This site asks a binder to cover a hydrophobic stretch of strand and loop while accommodating the charged side chains and backbone polar groups around it. The target is a bacterial DUF4325 domain-containing protein, and the binder is a nanobody. All structures and binding effects here are computed predictions, not experimental measurements.

Target sequence: MKIVIKDTFSKDYITREAGEKLRNMIIQSNEVLTIDFSNTKIASTSFFDEAFAKLSDEKIQKKWKDFICIININELDKKLLIQITKNRNVDLF

Starting nanobody: EVQLQASGGGLVQAGGSLRLSCAASRSLSSIKYMGWYRQAPGKQRELVASIFSSGTKYYPDSVKGRFAISRDNAENTVYLQMNSLKPEDTAVYYCNTITRSPREFWGQGTQVTVSS

Modelled complex:
């Protein structure tokens, strides 16, 4: 299943609310997810924390790097995402 | 850049088997993910098998138990073994990869036709 961030959050939400919505989509999915960051400039600790770092708090746990495929993320956002998820032991790469 | 070469399609009778190959232009150790997808005319492209670098595999229920994905690191090739083929398996089959960068690359399709 493919989630295109810009299509899903058509107003370019980079808020905790958008992050929480994405996290709920992740935990409800029964299939491998591709999350496409094409044409985005997130630069938001709030969004990445809610969407991905807080996966560590969910009742459902998976080896997330074997379930989630992140594509087309720019270099700055990738570094930020890795930094935010590192302390929560959420490995996406 | 990763170039993918999909091959092994053809015409087969219902109940038959085919093996598809997807040869990658660089080492599979640099790749996070390889997937096989199919698209029948007028339908959405759908995943039929995937394998992560860890060896973790996924199949949708429509092919589970009939299709098997495997890889050969020495040949830089991922295979899709398709058994007990049905007319509804008729489609163009595509392989893709996601690198550790991460970037997504697609191969050309190979036609699979299952006659009744």
């Amino acid at each position: 299943m493919k989630i295109v961030i810009k299509d899903t959050f058509s107003k370019d939400y980079i808020t905790r609310e958008a992050g929480e919505k994405l996290r709920n989509m992740i935990i409800q999915s029964n299939e491998v997810l591709t999350i496409d960051f094409s044409n985005t400039k997130i630069a938001s600790t709030s969004f990445f924390d809610e969407a991905f770092a807080k996966l560590s708090d969910e009742k459902i746990q998976k080896k997330w790097k074997d379930f989630i495929c992140i594509i087309n993320i720019n270099e700055l956002d990738k570094k930020l995402l890795i930094q935010i998820t590192k302390n929560r032991n959420v490995d996406l790469f | 850049e990763v170039q993918l070469q999909a091959s092994g399609g053809g015409l087969v009778q219902a109940g038959g088997s085919l093996r598809l190959s997807c040869a990658a232009s660089r080492s599979l150790s640099s790749i996070k993910y390889m997937g096989w997808y199919r698209q029948a005319p007028g339908k959405q492209r759908e995943l039929v098998a995937s394998i992560f670098s860890s060896g973790t595999k996924y199949y949708p229920d429509s092919v589970k138990g009939r299709f098997a994905i495997s890889r050969d690191n020495a040949e830089n090739t991922v295979y899709l073994q398709m058994n007990s083929l049905k007319p509804e398996d008729t489609a163009v089959y595509y392989c893709n990869t996601i690198t550790r960068s991460p970037r997504e690359f697609w191969g050309q399709g190979t036609q699979v036709t299952v006659s009744s």

Numbering runs sequentially along each chain, not by an antibody scheme. Initially, the binder's CDR1 places Tyr33 against target Cys69, while its Lys32 hydrogen-bonds to the target backbone. CDR2 meets target Val32, Asp66 and Cys69, and CDR3 reaches target Lys2, Cys69, Ile71, Ile73 and Lys78. Every replacement is in the binder, and each candidate is built from and compared with the incumbent, the best design so far.

The first candidate changes threonine 56 to lysine and is predicted to bind about as tightly as the start. In CDR2, Thr56 both touches and hydrogen-bonds to target Asp66, whereas Lys56 keeps only the packing. Attraction between opposite charges may offset the missing bond. The starting design stays.

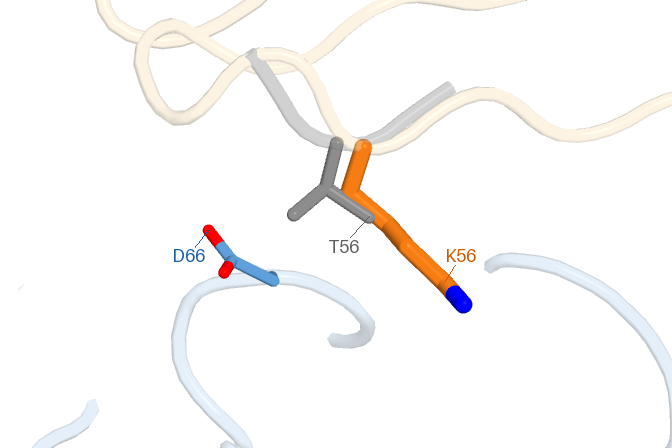
Threonine 56 to lysine beside target Asp66, with the old side chain gray, the new one orange and the target blue. In every panel, a dashed line is a polar contact in that particular model; only those that persist from model to model count as bonds in the text.

Combining threonine 56 to serine with isoleucine 98 to tryptophan is computed to be highly unfavorable. Ile98, in CDR3, rests on target Cys69 and Ile71, where an indole may be too bulky, and serine removes a methyl group near target Asp66. No reliable binding geometry emerges, and the two effects cannot be separated.

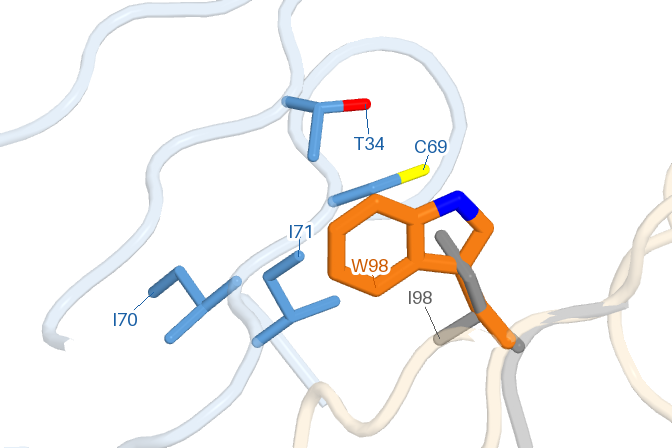
Isoleucine 98 to tryptophan, overlaid on the incumbent's pose, with target Thr34, Cys69, Ile70 and Ile71.

With serine 50 to glycine and serine 54 to isoleucine, the nanobody is predicted to bind far more weakly. In CDR2, Ser50 only grazes target Val32, while Ser54 hydrogen-bonds to target Asp66. Isoleucine cannot supply that bond and glycine may loosen the backbone, but the new contacts are uncertain.

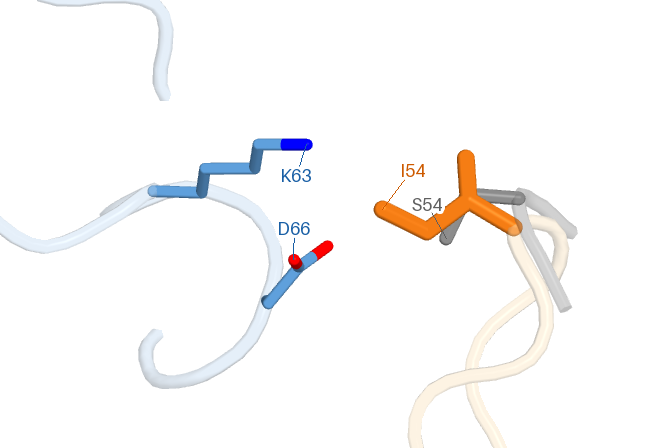
Serine 54 to isoleucine near target Lys63 and Asp66.

Changing tyrosine 58 to threonine is computed to be unfavorable. Both side chains contact target Val32 from CDR2, so the partner is unchanged. The smaller threonine probably covers it less fully than the ring does.

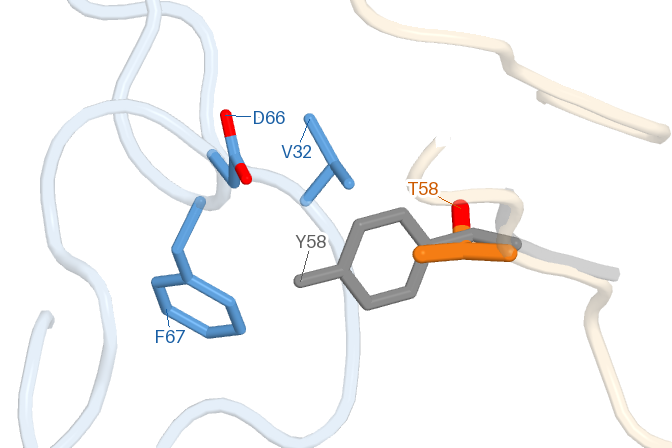
Tyrosine 58 to threonine with target Val32, Asp66 and Phe67.

Next come serine 50 to asparagine and phenylalanine 52 to histidine, a candidate predicted to bind much more weakly. Phe52 of CDR2 lies against target Val32, Asp66 and Cys69. A more polar ring and a nearby amide may suit that largely nonpolar patch poorly, although this candidate cannot be placed reliably enough to tell.

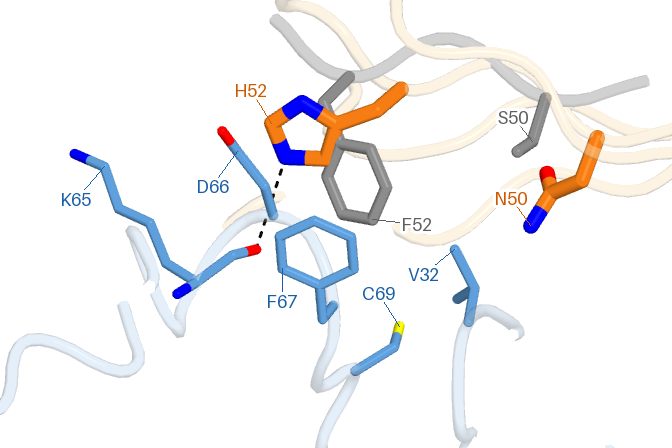
Phenylalanine 52 to histidine and serine 50 to asparagine, around target Val32, Asp66 and Cys69.

Serine 54 to asparagine, paired with isoleucine 98 to valine, is computed to be strongly unfavorable. The first alters the reach of a hydrogen bond donor to target Asp66, and the second trims a carbon from the side chain covering target Cys69 and Ile71. Either could matter, and the bound arrangement is unresolved.

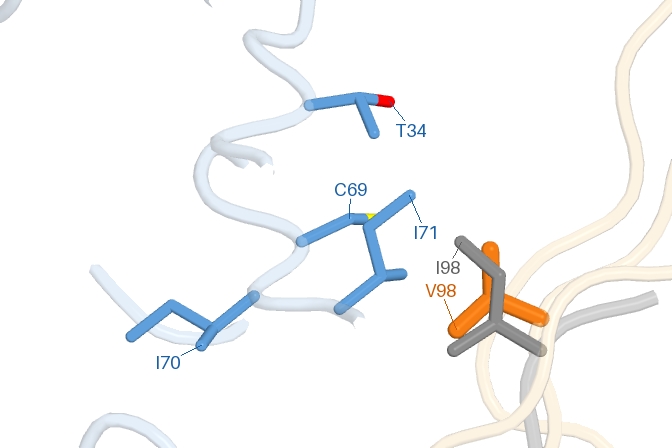
Isoleucine 98 to valine facing target Thr34, Cys69, Ile70 and Ile71.

A candidate carrying serine 54 to aspartate and serine 101 to glycine is predicted to bind far more weakly. Aspartate puts a negative charge where a hydroxyl bonds to target Asp66, which suggests repulsion. Ser101 in CDR3 bonds to target Lys78 through its backbone, which glycine retains but may make more mobile. There is no dependable complex against which to check either idea.

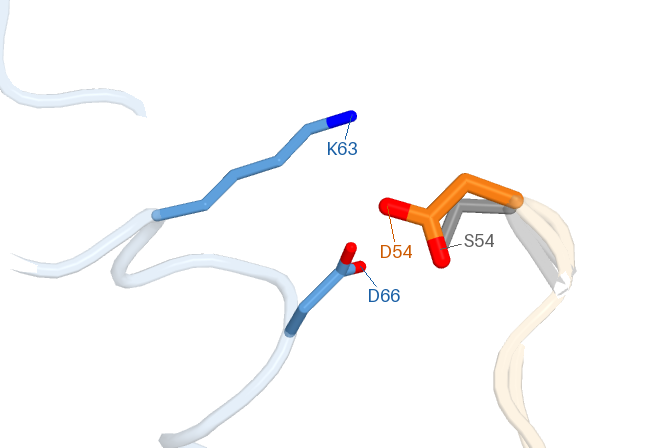
Serine 54 to aspartate, overlaid on the incumbent's pose, near target Lys63 and Asp66.

Threonine 56 to isoleucine, alone, is computed to be very unfavorable. It removes the hydroxyl that bonds to target Asp66, and the nanobody's placement becomes uncertain. Since lysine gives up the same bond at no apparent cost, the likelier trouble is a branched, wholly nonpolar group beside a carboxylate.

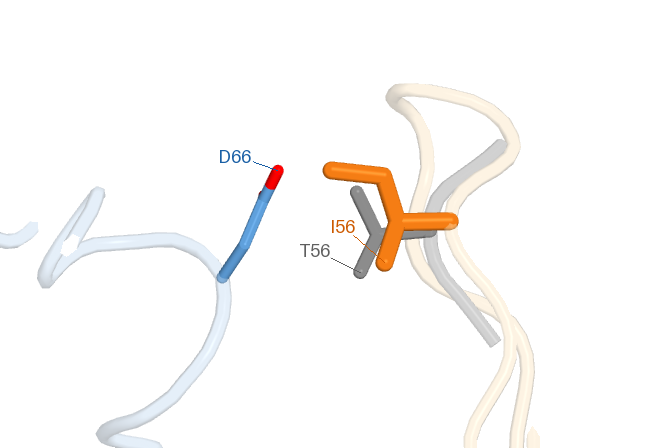
Threonine 56 to isoleucine, overlaid on the incumbent's pose, beside target Asp66.

Changing phenylalanine 52 to serine gives a nanobody predicted to bind much more weakly. The phenyl ring spans target Val32, Asp66 and Cys69, and no convincing complex is modelled without it. Serine is presumably too small and polar to fill that space.

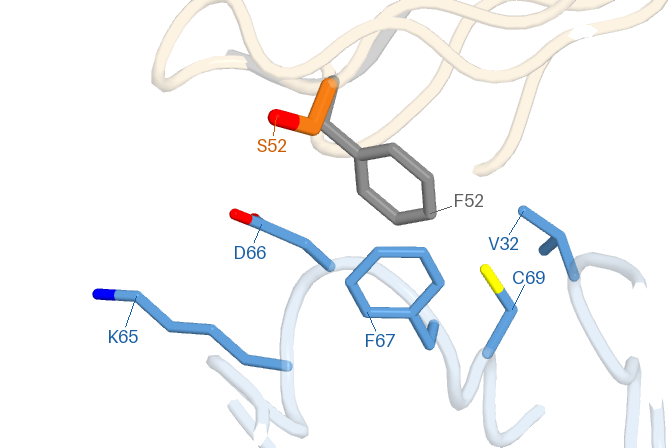
Phenylalanine 52 to serine among target Val32, Lys65, Asp66, Phe67 and Cys69.

The replacement of tyrosine 58 to phenylalanine is computed to be unfavorable. A ring remains available to cover target Val32, but its position is not established. Tyr58's packing contact alone does not explain the result, which suggests that its hydroxyl also contributes.

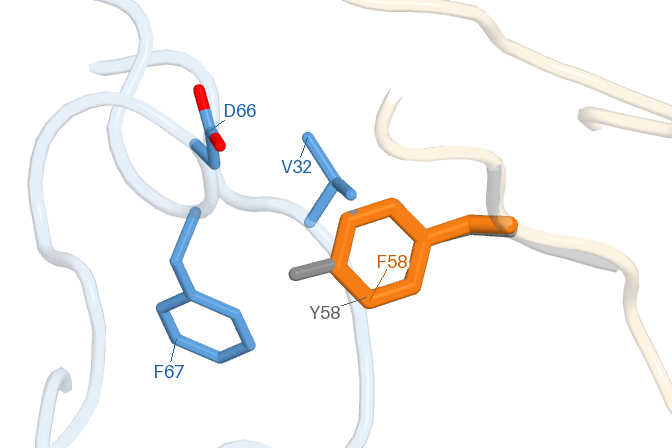
Tyrosine 58 to phenylalanine with target Val32, Asp66 and Phe67.

Together, isoleucine 98 to phenylalanine and arginine 100 to isoleucine are computed to be strongly unfavorable. A ring at 98 could crowd target Cys69 and Ile71, while a branched residue at 100 could disturb the CDR3 backbone that bonds to target Lys78. With two changes and no trustworthy structure, neither can be singled out.

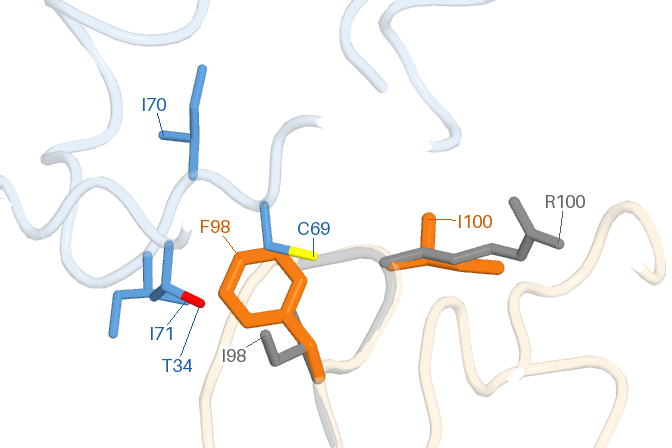
Isoleucine 98 to phenylalanine and arginine 100 to isoleucine, overlaid on the incumbent's pose, near target Cys69 and Ile71.

The candidate with tyrosine 33 to phenylalanine and threonine 56 to lysine is predicted to bind more tightly. Phe33 keeps the CDR1 contact with target Cys69, and Lys56 lies against target Asp66 without threonine's hydrogen bond. The salt bridge from binder Glu104 to target Lys2 is also lost. Because Lys56 alone makes little difference, the gain plausibly comes from removing a hydroxyl beside a nonpolar patch, though the replacements may cooperate. Both carry forward in the new incumbent.

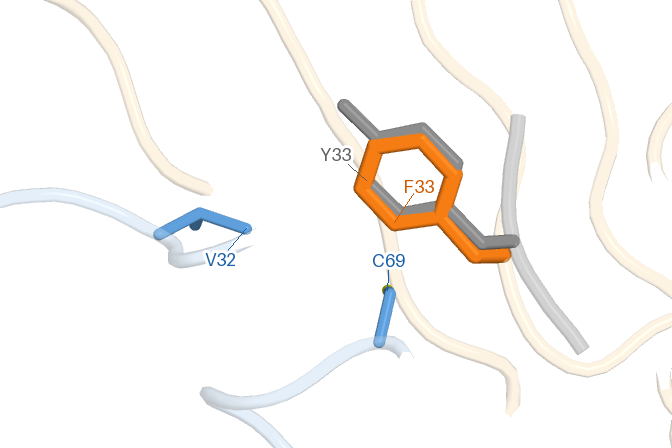
Tyrosine 33 to phenylalanine beside target Val32 and Cys69.

On that background, serine 54 to threonine is computed to be unfavorable. Thr54 preserves the hydrogen bond to target Asp66 and adds packing against it, but binder Phe52 loses a contact it makes with target Lys65 in the incumbent. The extra methyl may nudge CDR2 out of position.

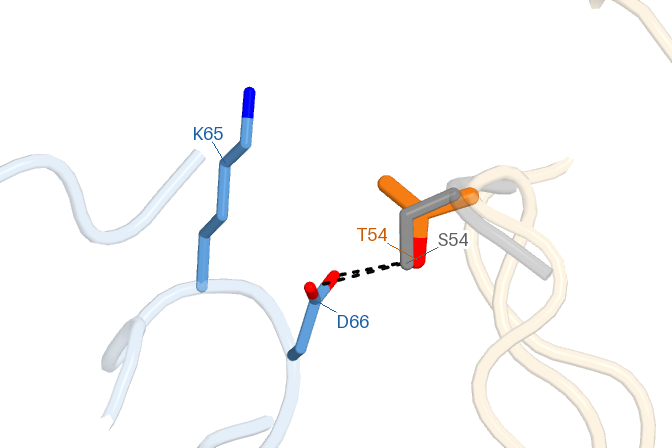
Serine 54 to threonine with target Lys65 and Asp66.

With lysine 56 to arginine, the nanobody is predicted to bind more weakly. Both residues are positive and both lie against target Asp66, so the contacts offer no explanation. Charge alone is apparently not enough here.

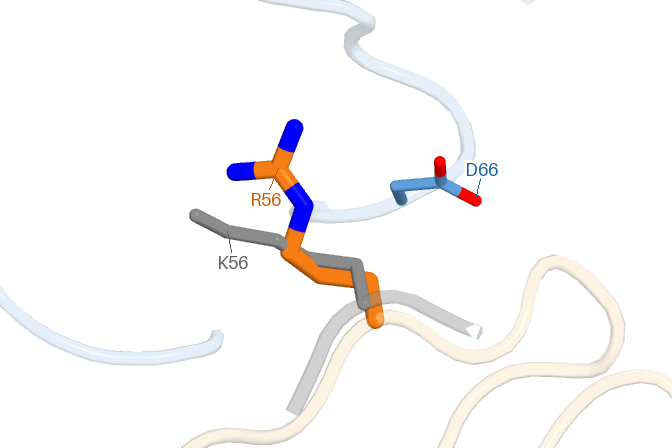
Lysine 56 to arginine beside target Asp66.

Phenylalanine 52 to tyrosine is computed to be highly unfavorable. The incumbent's ring nestles among target Val32, Lys65, Asp66, Phe67 and Cys69, whereas the tyrosine candidate has no well-defined fit. Such an enclosed spot may offer an added hydroxyl neither room nor a partner.

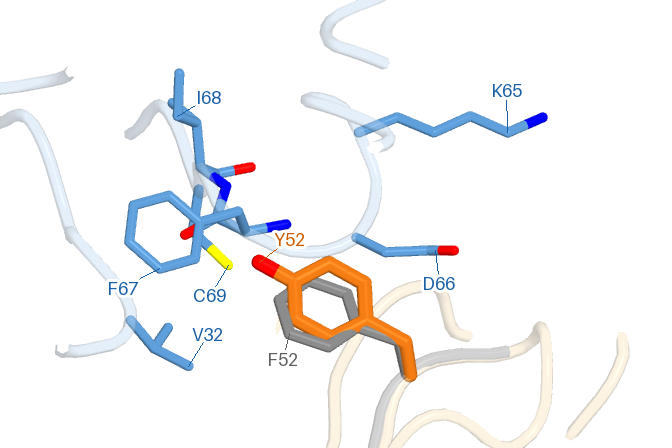
Phenylalanine 52 to tyrosine, overlaid on the incumbent's pose, with target Val32 and Lys65 through Cys69.

Introducing serine 54 to tyrosine and serine 101 to tryptophan yields a candidate predicted to bind far more weakly. Large aromatics replace two small residues, one bonding to target Asp66 and the other, through its backbone, to target Lys78. Crowding at either is plausible, but where the rings would settle is unclear.

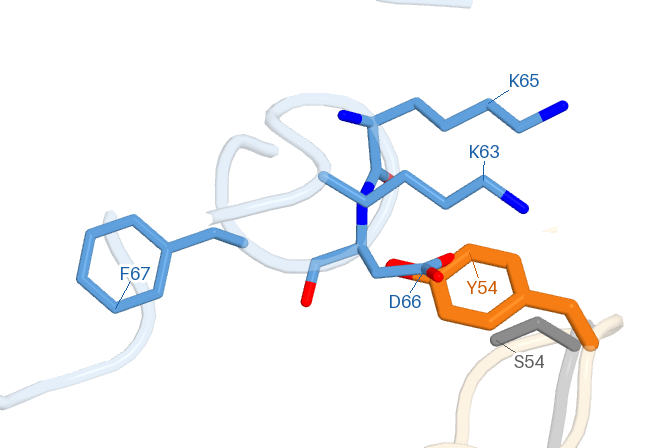
Serine 54 to tyrosine, overlaid on the incumbent's pose, near target Lys63, Lys65, Asp66 and Phe67.

Changing proline 102 to alanine is computed to be favorable. Pro102 in CDR3 presses against target Ile73, Lys78 and Phe93, and Ala102 trades that packing for a backbone-to-backbone hydrogen bond with target Asn72. Unlike proline, alanine has an amide hydrogen and no ring restraining its backbone, either of which may permit the pairing. The backbone bond to target Lys78 shifts from binder Ser101 to Arg100, and binder Glu104 recovers its salt bridge with target Lys2. This candidate becomes the incumbent.

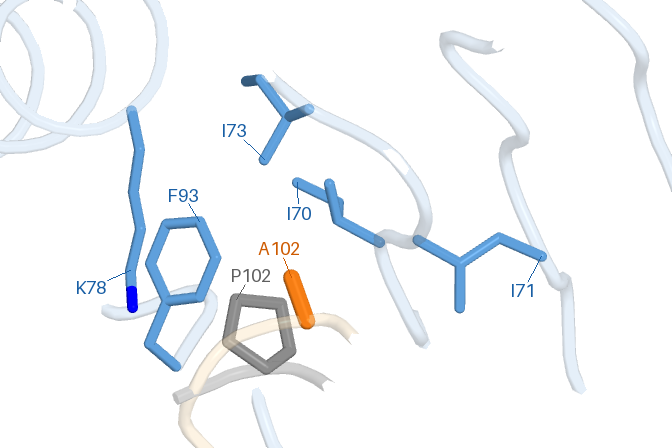
Proline 102 to alanine with target Ile70, Ile71, Ile73, Lys78 and Phe93.

A candidate with phenylalanine 52 to glutamate is predicted to bind much more weakly. It gives up the ring that covers target Val32, Phe67 and Cys69 and would bring a negative charge near target Asp66. Lost packing and repulsion are both likely, although the new geometry is undetermined. The incumbent stays.

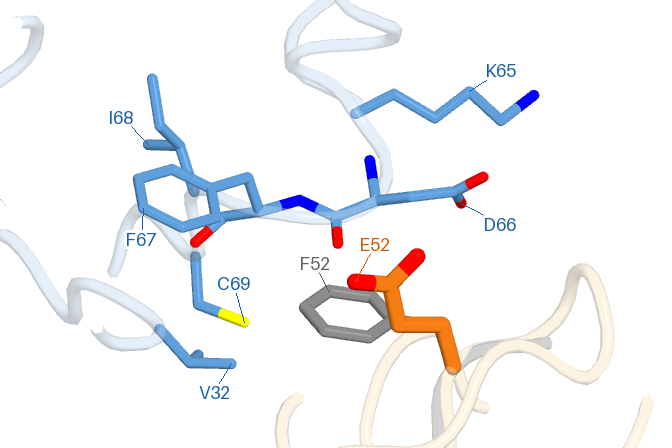
Phenylalanine 52 to glutamate, overlaid on the incumbent's pose, with target Val32 and Lys65 through Cys69.

The best design overall carries tyrosine 33 to phenylalanine, threonine 56 to lysine and proline 102 to alanine. It is predicted to bind far more tightly than the start, with moderate confidence in the modelled interface.

Final nanobody: EVQLQASGGGLVQAGGSLRLSCAASRSLSSIKFMGWYRQAPGKQRELVASIFSSGKKYYPDSVKGRFAISRDNAENTVYLQMNSLKPEDTAVYYCNTITRSAREFWGQGTQVTVSS

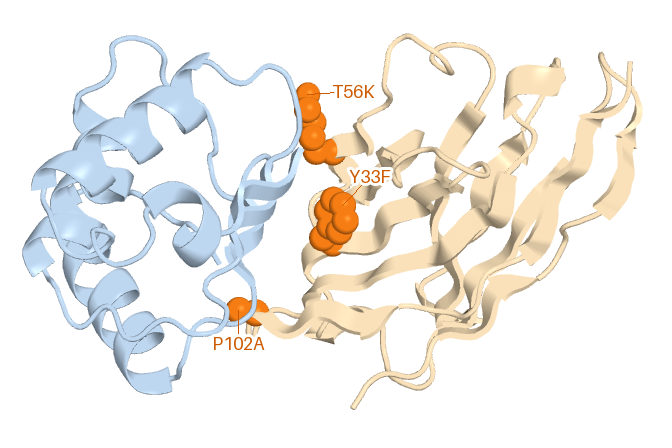
The final complex, with the target pale blue, the binder pale orange and the side chains that differ from the start as orange spheres.

For this target, the predictions favor closely fitted nonpolar side chains over target Val32, Cys69 and Ile71: phenylalanine at binder positions 33 and 52, and isoleucine at 98. Phe52 is the clearest case, since serine, glutamate and even tyrosine are each computed to be very costly. Support for Ile98 is less direct, because it only changes alongside other residues. At 58, tyrosine is preferred, and in the final model it hydrogen-bonds to the backbone of target Asp66.

Around that aspartate, the predictions favor a small hydrogen bond donor, serine, at binder position 54, and lysine or threonine at 56. In CDR3 they favor alanine at 102, with its backbone free to pair with target Asn72. Binder Lys32, which bonds to the target backbone at Lys65, Ile68 and Leu92, and binder Glu104, which pairs with target Lys2, also carry the modelled interface, though neither is varied. Avoid isoleucine or arginine at 56 and added polarity at 52. Extra bulk at 54 is also disfavored, as are, on the evidence of paired replacements only, an acid at 54 and aromatic rings at 98.